Q: The target is a STAS domain-containing protein from Nocardioides: MQERPLSSAYDPDTRTLAFSGTVDETSLDVFRADIAAAGTPVVIDLSDVDYFPSVAIAALIGATRSDDGSASSELLAAEGTVAQRVLRICGLPHRTS

The starting antibody Fv, numbered sequentially along each chain, is: VH: DVQLQESGPSLVKPSQTLSLTCSVTGDSITDDAWSWIRKFPGNRLEYMGYVDDEGNSFYNPSLKSRISITRDTSKNQYYLDLNSVTTEDTATYYCANRAGDYWGQGTLVTVSA VL: DIVLTQSPATLSVTPGNSVSLSCRASQSIGGALHWYQQKSHESPRLLIKYVDMKMSGIPSRFRGRGRGTRFRLSINSVETEDFGMYFCQQLYNDPVTFGGGTKLEIK

Backbone model:
């Protein structure tokens, strides 16, 4: 099966940063950078991610909290998708769709 | 409520295989990832490995040549096999889900001639 | 492997006083850190996941903080039921590893 490279798209109307493709060791820095560039608060939608290793969880933890406890980003992953299962097994709160 | 229960021998001779069962009630094992963790004398914890929700197993490299973690979804059980044990494998063995929400009570296994 | 160093190894405290337990990682683990309590003859109990997310039923006197490589568990006004072992655990990289533990004991 052909791997899709990691890409993201930001929708300002919904404040949603949607990722697609593969999060792995080669794309993890880009994954972090795209999250940082979107700012907070933002919905990080992982529903179209093809591969999501548990090491990527650390990148998401910073995005879901702010230092002062104010508004922080949310995680969204469609039920039964690759990223949703990893989030569930690792116990990281998220919305499903 | 999800409950986990370890079962198996409390005494194993060196060079034998240590075989343990974890029985899970209150949820299907196909909905989570399931771990084995052990606590040595002296309070050191070691994460041994897990079997994920698709049946794929992942092992601590320190044990990789000796360990097998498998499951039987029809019995709602998962298993630890640890080959070629030595007295250094004496520990309390725990089953737990990977996220750490649910733990069994633990079973002490002594490896002694 | 990521090494977690917990300090102090033993912490003696009079009930009613507050304590802070330290966990330091050998490399950045972001916030992929859990805290467990284990009392004598019991299974480990997950207190706090991902640095500061308290599990249901955990008293408000427990508080976690930190990120990157430095993490702390605070217990305000220690109660007699709090004595036992405390372990940190990282889930950033496989293999999952635990700290060596801090024994909280009565002074």
């Amino acid at each position: 099966m052909q791997e899709r490279p990691l890409s993201s798209a930001y929708d300002p109307d919904t404040r949603t940063l949607a990722f697609s493709g593969t999060v792995d060791e080669t794309s993890l820095d880009v994954f972090r950078a795209d999250i940082a560039a979107a700012g907070t608060p933002v919905v990080i939608d992982l529903s179209d991610v093809d591969y999501f290793p548990s090491v990527a969880i650390a990148a998401l933890i910073g995005a879901t909290r702010s230092d002062d406890g104010s508004a922080s980003s949310e995680l969204l992953a469609a039920e039964g998708t690759v990223a949703q299962r990893v989030l569930r097994i690792c116990g990281l709160p998220h919305r499903t769709s | 409520d999800v409950q986990l229960q370890e079962s198996g021998p409390s005494l194993v001779k060196p060079s034998q295989t240590l075989s343990l069962t974890c029985s899970v009630t209150g949820d299907s094992i196909t909905d989570d990832a399931w771990s084995w963790i052990r606590k040595f004398p002296g309070n050191r914890l070691e994460y041994m490995g897990y079997v994920d929700d698709e049946g794929n197993s992942f092992y601590n490299p320190s044990l990789k040549s000796r360990i097998s973690i498998t499951r039987d979804t029809s019995k709602n059980q998962y298993y630890l096999d640890l080959n070629s044990v030595t007295t250094e494998d004496t520990a309390t063995y725990y089953c737990a889900n990977r996220a750490g929400d649910y733990w069994g009570q633990g079973t002490l296994v002594t490896v002694s001639a | 492997d990521i090494v977690l160093t917990q300090s102090p190894a033993t912490l003696s405290v009079t009930p009613g006083n507050s304590v802070s337990l330290s966990c330091r990682a050998s490399q950045s683990i972001g916030g992929a850190l859990h805290w467990y309590q284990q009392k004598s003859h019991e299974s480990p109990r997950l207190l706090i996941k991902y640095v500061d997310m308290k599990m249901s039923g955990i008293p408000s006197r427990f508080r976690g903080r930190g990120r990157g490589t430095r993490f702390r568990l605070s217990i305000n006004s220690v109660e007699t039921e709090d004595f036992g072992m405390y372990f940190c655990q990282q889930l950033y990289n496989d293999p999952v590893t635990f700290g060596g533990g801090t024994k909280l004991e009565i002074k």

A: All structures and effects here are computational predictions, with nothing measured experimentally.

Q: The first trial combines VH p.Ala33Lys, p.Asp53Val and p.Arg98Met, one in each CDR. What happens?

A: The variant underperforms in silico, so the starting design remains the current lead. All three original residues rest against target Ile89, and VH Asp53 also forms a salt bridge with target Arg88. The variant has no reliable pose, and the substitutions' individual effects cannot be separated.

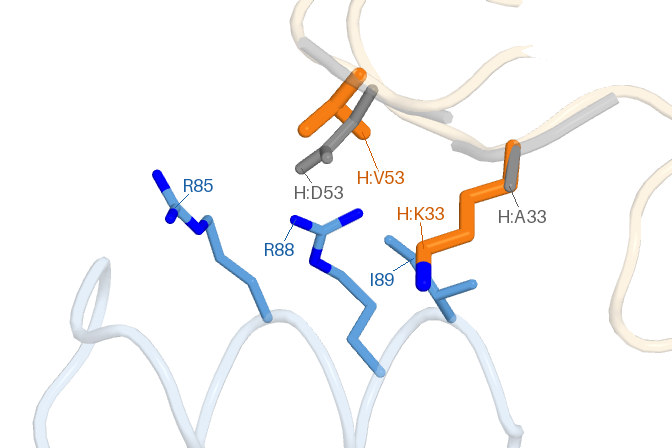
VH p.Asp53Val and p.Ala33Lys overlaid on the earlier pose near target Arg85, Arg88 and Ile89, with old side chains gray, new ones orange and target residues blue. Each close-up shows one of several predicted models, with close polar atoms joined by dashes; some don't hold up in repeat predictions, and the text doesn't count them.

Q: What about VH p.Arg98Tyr alone, in CDR-H3?

A: The predicted effect is positive, making this the current lead. Arginine contacts only target Ile89, whereas tyrosine also reaches Cys90, although VH Ala33 loses its contact with Ile89. An uncharged ring plausibly suits this nonpolar patch of helix, which has target arginines nearby.

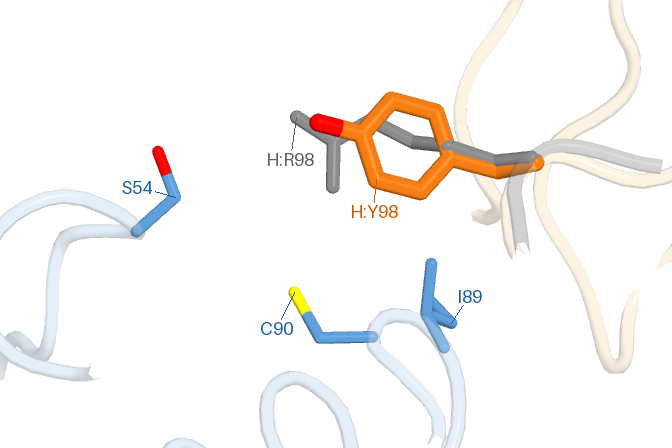
VH p.Arg98Tyr beside target Ile89 and Cys90.

Q: How does VH p.Asp32Ile, in CDR-H1, fare?

A: It underperforms badly in silico and is dropped. The aspartate only grazes target Arg88 and Ile89, so contacts explain little, and the variant cannot be placed reliably. A branched hydrophobic residue might disturb the loop's shape.

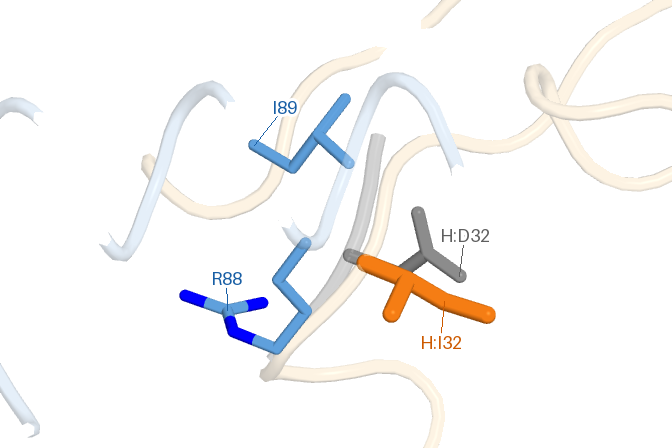
VH p.Asp32Ile near target Arg88 and Ile89.

Q: Next come VH p.Glu54Ser in CDR-H2, with VL p.Tyr50Ile and p.Asp52Thr in CDR-L2. What is the result?

A: The predicted effect is strongly negative, and the current lead stands. There, VH Glu54 just brushes target Arg85, but VL Asp52 forms a salt bridge with target Arg65. VL Tyr50 lies against target Ile57, Ile61, Cys90 and Leu92 and hydrogen-bonds to the Cys90 backbone. Giving up that network could be costly, but no dependable pose emerges and no single substitution can be blamed.

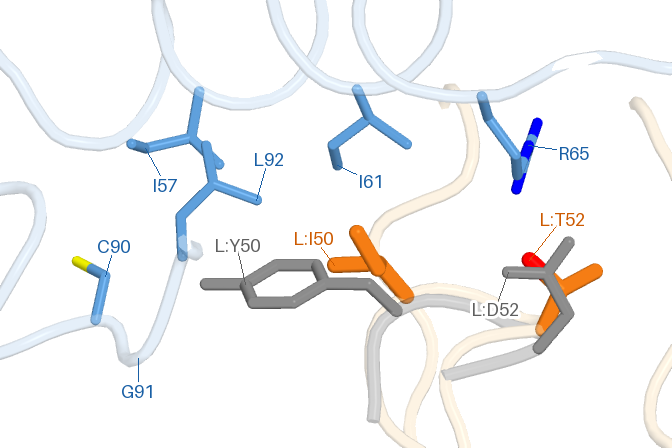
VL p.Tyr50Ile and p.Asp52Thr overlaid on the earlier pose near target Ile57, Ile61, Arg65, Cys90 and Leu92.

Q: And VH p.Asp31Asn and p.Asp32Asn in CDR-H1, together with VH p.Glu54Tyr?

A: This trio outperforms the current lead in silico and replaces it. VH Asn31 keeps the backbone hydrogen bond to target Arg88, while VH positions 32 and 54 remain marginal. The one addition is a backbone hydrogen bond between VH Thr30 and target Arg85. The loop may settle better, but the credit belongs to the set.

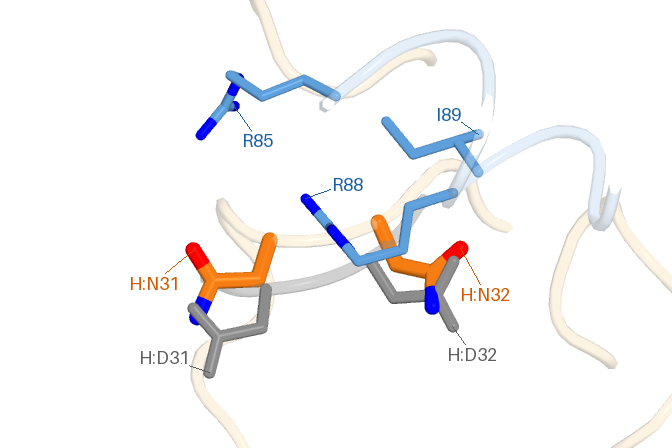
VH p.Asp31Asn and p.Asp32Asn near target Arg85, Arg88 and Ile89.

Q: What does VH p.Asp53Ser do in CDR-H2?

A: Its predicted effect is sharply negative, so aspartate stays. In the current lead, VH Asp53 pairs with target Arg85 and rests against Ile89. Serine hardly reaches either, suggesting that the carboxylate's charge and reach matter here.

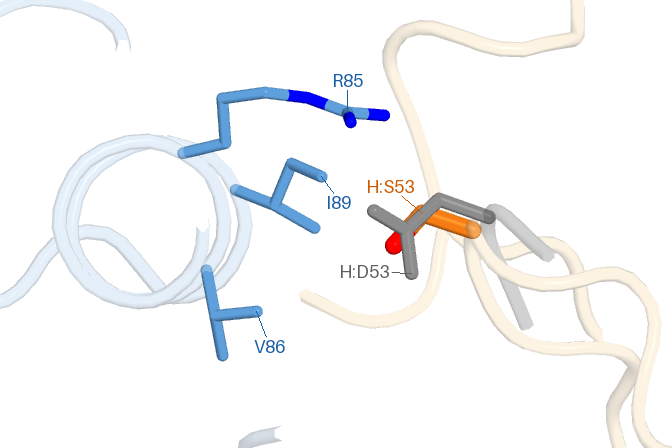
VH p.Asp53Ser near target Arg85 and Ile89, with the old binder overlaid on the new pose.

Q: What follows from VL p.Gly30Glu, in CDR-L1?

A: The variant outperforms in silico and becomes the current lead. Glycine makes no stable contact, whereas glutamate forms a salt bridge with target Arg32 and leans on Ala58. It appears to add an anchor by reaching a previously unused positive charge.

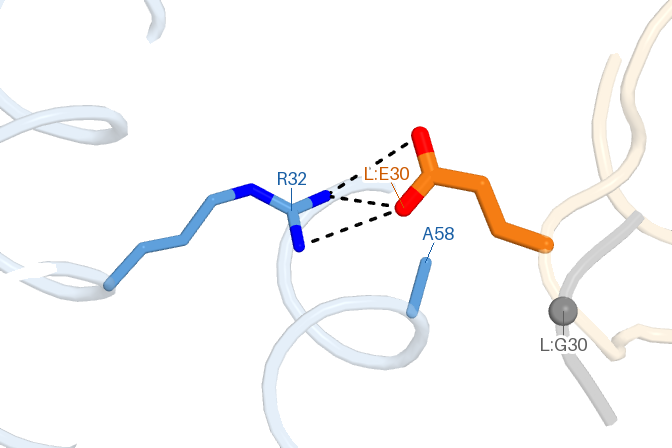
VL p.Gly30Glu beside target Arg32 and Ala58.

Q: How about VL p.Asp52Trp?

A: The predicted effect is neutral, and it is not adopted. The salt bridge to target Arg65 gives way to packing against Ile61 and Arg65, while VL Arg67 loses its bridge to target Asp67. The broad ring may compensate for the lost charge pairs.

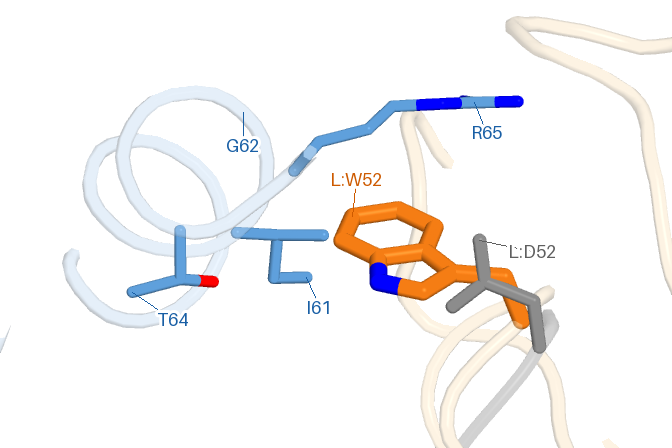
VL p.Asp52Trp near target Ile61 and Arg65.

Q: What happens with VL p.Glu30Gln?

A: It underperforms in silico, so glutamate is kept. Glutamine loses the bridge to target Arg32 and only skims Ala58 and Ile61, and VL Lys49 stops packing against target Gly91. Because the two side chains are similar in size, charge is the likely difference.

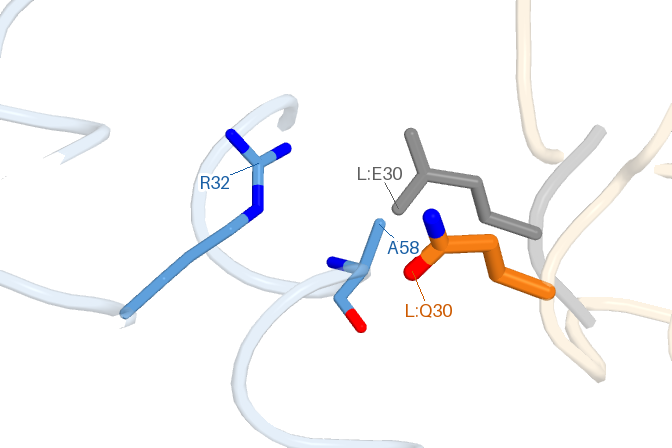
VL p.Glu30Gln near target Arg32 and Ala58.

Q: And VL p.Val51Thr, in CDR-L2?

A: It performs about level in silico, leaving the current lead in place. Valine sits against target Arg65, which the more polar threonine scarcely meets, and the bridge from VL Arg67 to target Asp67 disappears. Neither contact seems decisive.

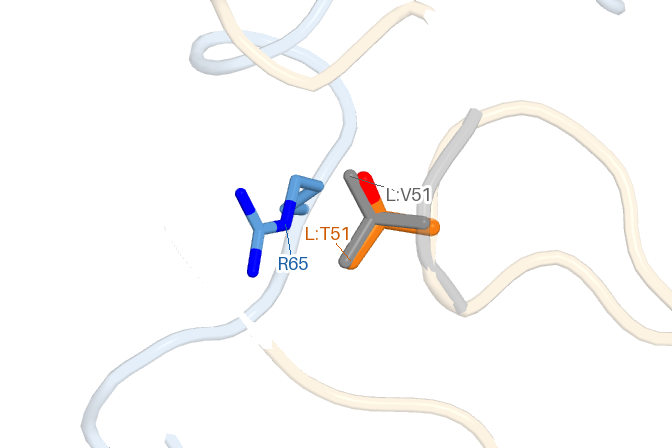
VL p.Val51Thr beside target Arg65.

Q: What about VL p.Val51Leu at the same position?

A: The predicted effect is negligible, and valine stays. Leucine meets target Arg65 just as valine does, so its extra carbon apparently finds nothing new.

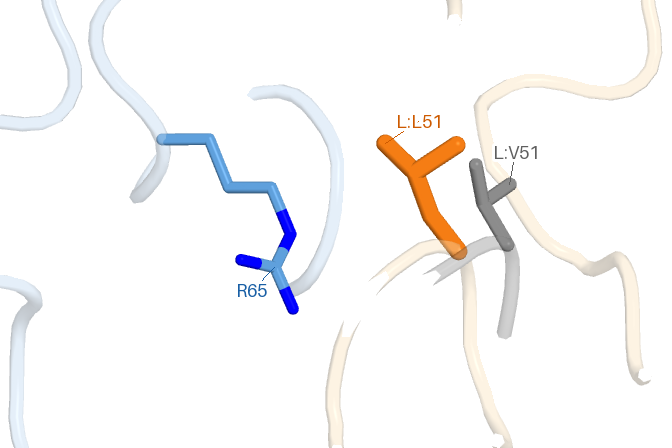
VL p.Val51Leu beside target Arg65.

Q: How does VL p.Tyr92Arg, in CDR-L3, compare?

A: It ties with the current lead in silico and is not carried forward. Both residues contact target Ala58, but arginine also brings a positive charge close to target Arg32. Any repulsion seems too mild to alter the outcome.

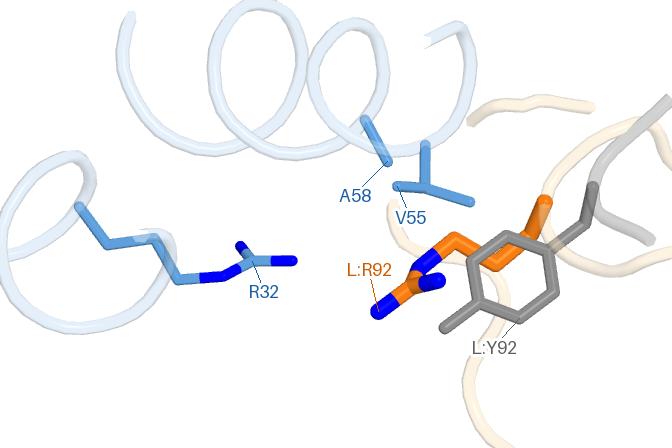
VL p.Tyr92Arg near target Arg32 and Ala58.

Q: What comes of combining VH p.Tyr98Trp with VL p.Glu30Gln and p.Tyr50Phe?

A: The combination underperforms by a wide margin in silico and is discarded. Its pose is too uncertain to read. VL Gln30 is already unfavorable alone, having no charge for target Arg32. VL Phe50 lacks the hydroxyl that presumably bonds to the target Cys90 backbone, and VH Trp98 adds bulk by target Ile89 and Cys90, but neither is tested separately.

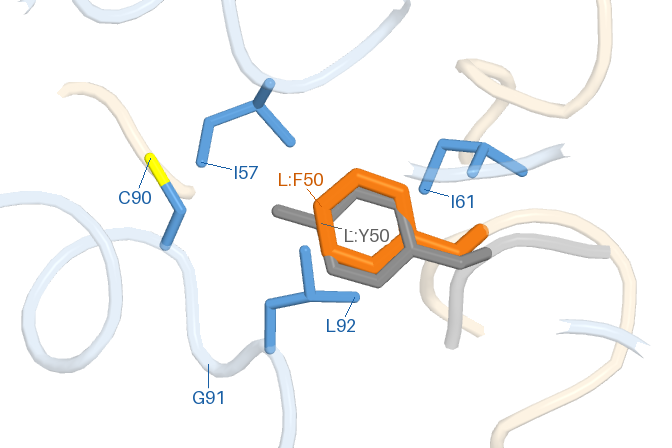
VL p.Tyr50Phe near target Ile57, Ile61, Cys90 and Leu92.

Q: What about VL p.Glu30Tyr?

A: The predicted effect is strongly negative, so the current lead holds. Tyrosine forfeits the bridge to target Arg32 and makes only glancing contact with Ala58, while VL Lys49 again loses its packing against target Gly91. The bulky ring probably fits poorly, besides lacking the charge.

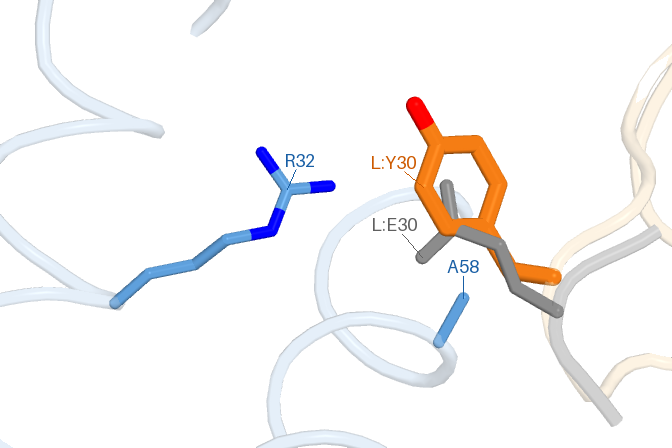
VL p.Glu30Tyr near target Arg32 and Ala58.

Q: And VL p.Glu30Leu?

A: Leucine underperforms in silico and is set aside. It preserves the contact with target Ala58 but not the bridge to Arg32, and VL Arg67 parts from target Asp67. Nonpolar contact alone apparently cannot replace the charge pair.

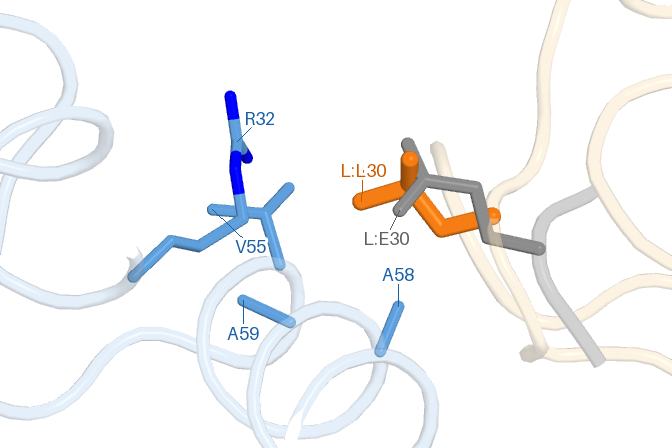
VL p.Glu30Leu near target Arg32 and Ala58.

Q: Which design comes out best overall?

A: The best carries VH p.Asp31Asn, p.Asp32Asn, p.Glu54Tyr and p.Arg98Tyr, plus VL p.Gly30Glu. It far outperforms the starting design in silico, with moderate confidence in its predicted interface.

Its sequence is: VH: DVQLQESGPSLVKPSQTLSLTCSVTGDSITNNAWSWIRKFPGNRLEYMGYVDDYGNSFYNPSLKSRISITRDTSKNQYYLDLNSVTTEDTATYYCANYAGDYWGQGTLVTVSA VL: DIVLTQSPATLSVTPGNSVSLSCRASQSIEGALHWYQQKSHESPRLLIKYVDMKMSGIPSRFRGRGRGTRFRLSINSVETEDFGMYFCQQLYNDPVTFGGGTKLEIK

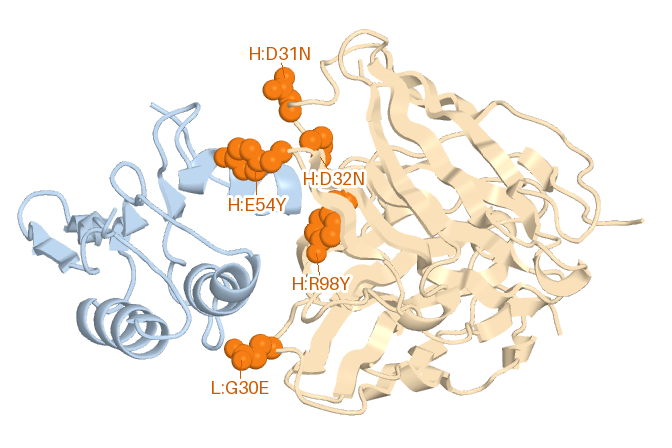
The final complex, with the target pale blue, the binder pale orange and side chains differing from the start shown as orange spheres.

Q: What does this target want from a binder?

A: The predictions favor acidic side chains facing two helical arginines: VL Glu30 for target Arg32, and VH Asp53 for target Arg85. They also favor VH Tyr98 over arginine against target Ile89 and Cys90. VL Tyr50 covers the neighboring nonpolar patch and bonds to the Cys90 backbone, so it looks worth keeping, although it is never changed alone. Backbone hydrogen bonds involving VH Thr30 and Asn31 engage target Arg85 and Arg88.

There is more freedom around target Arg65, where VL position 51 accepts valine, threonine or leucine and VL position 52 accepts aspartate or tryptophan. VL position 92 tolerates tyrosine or arginine. The predictions argue against uncharged residues at VL position 30, especially tyrosine, against serine at VH position 53, and against isoleucine at VH position 32, where small polar residues appear to fit.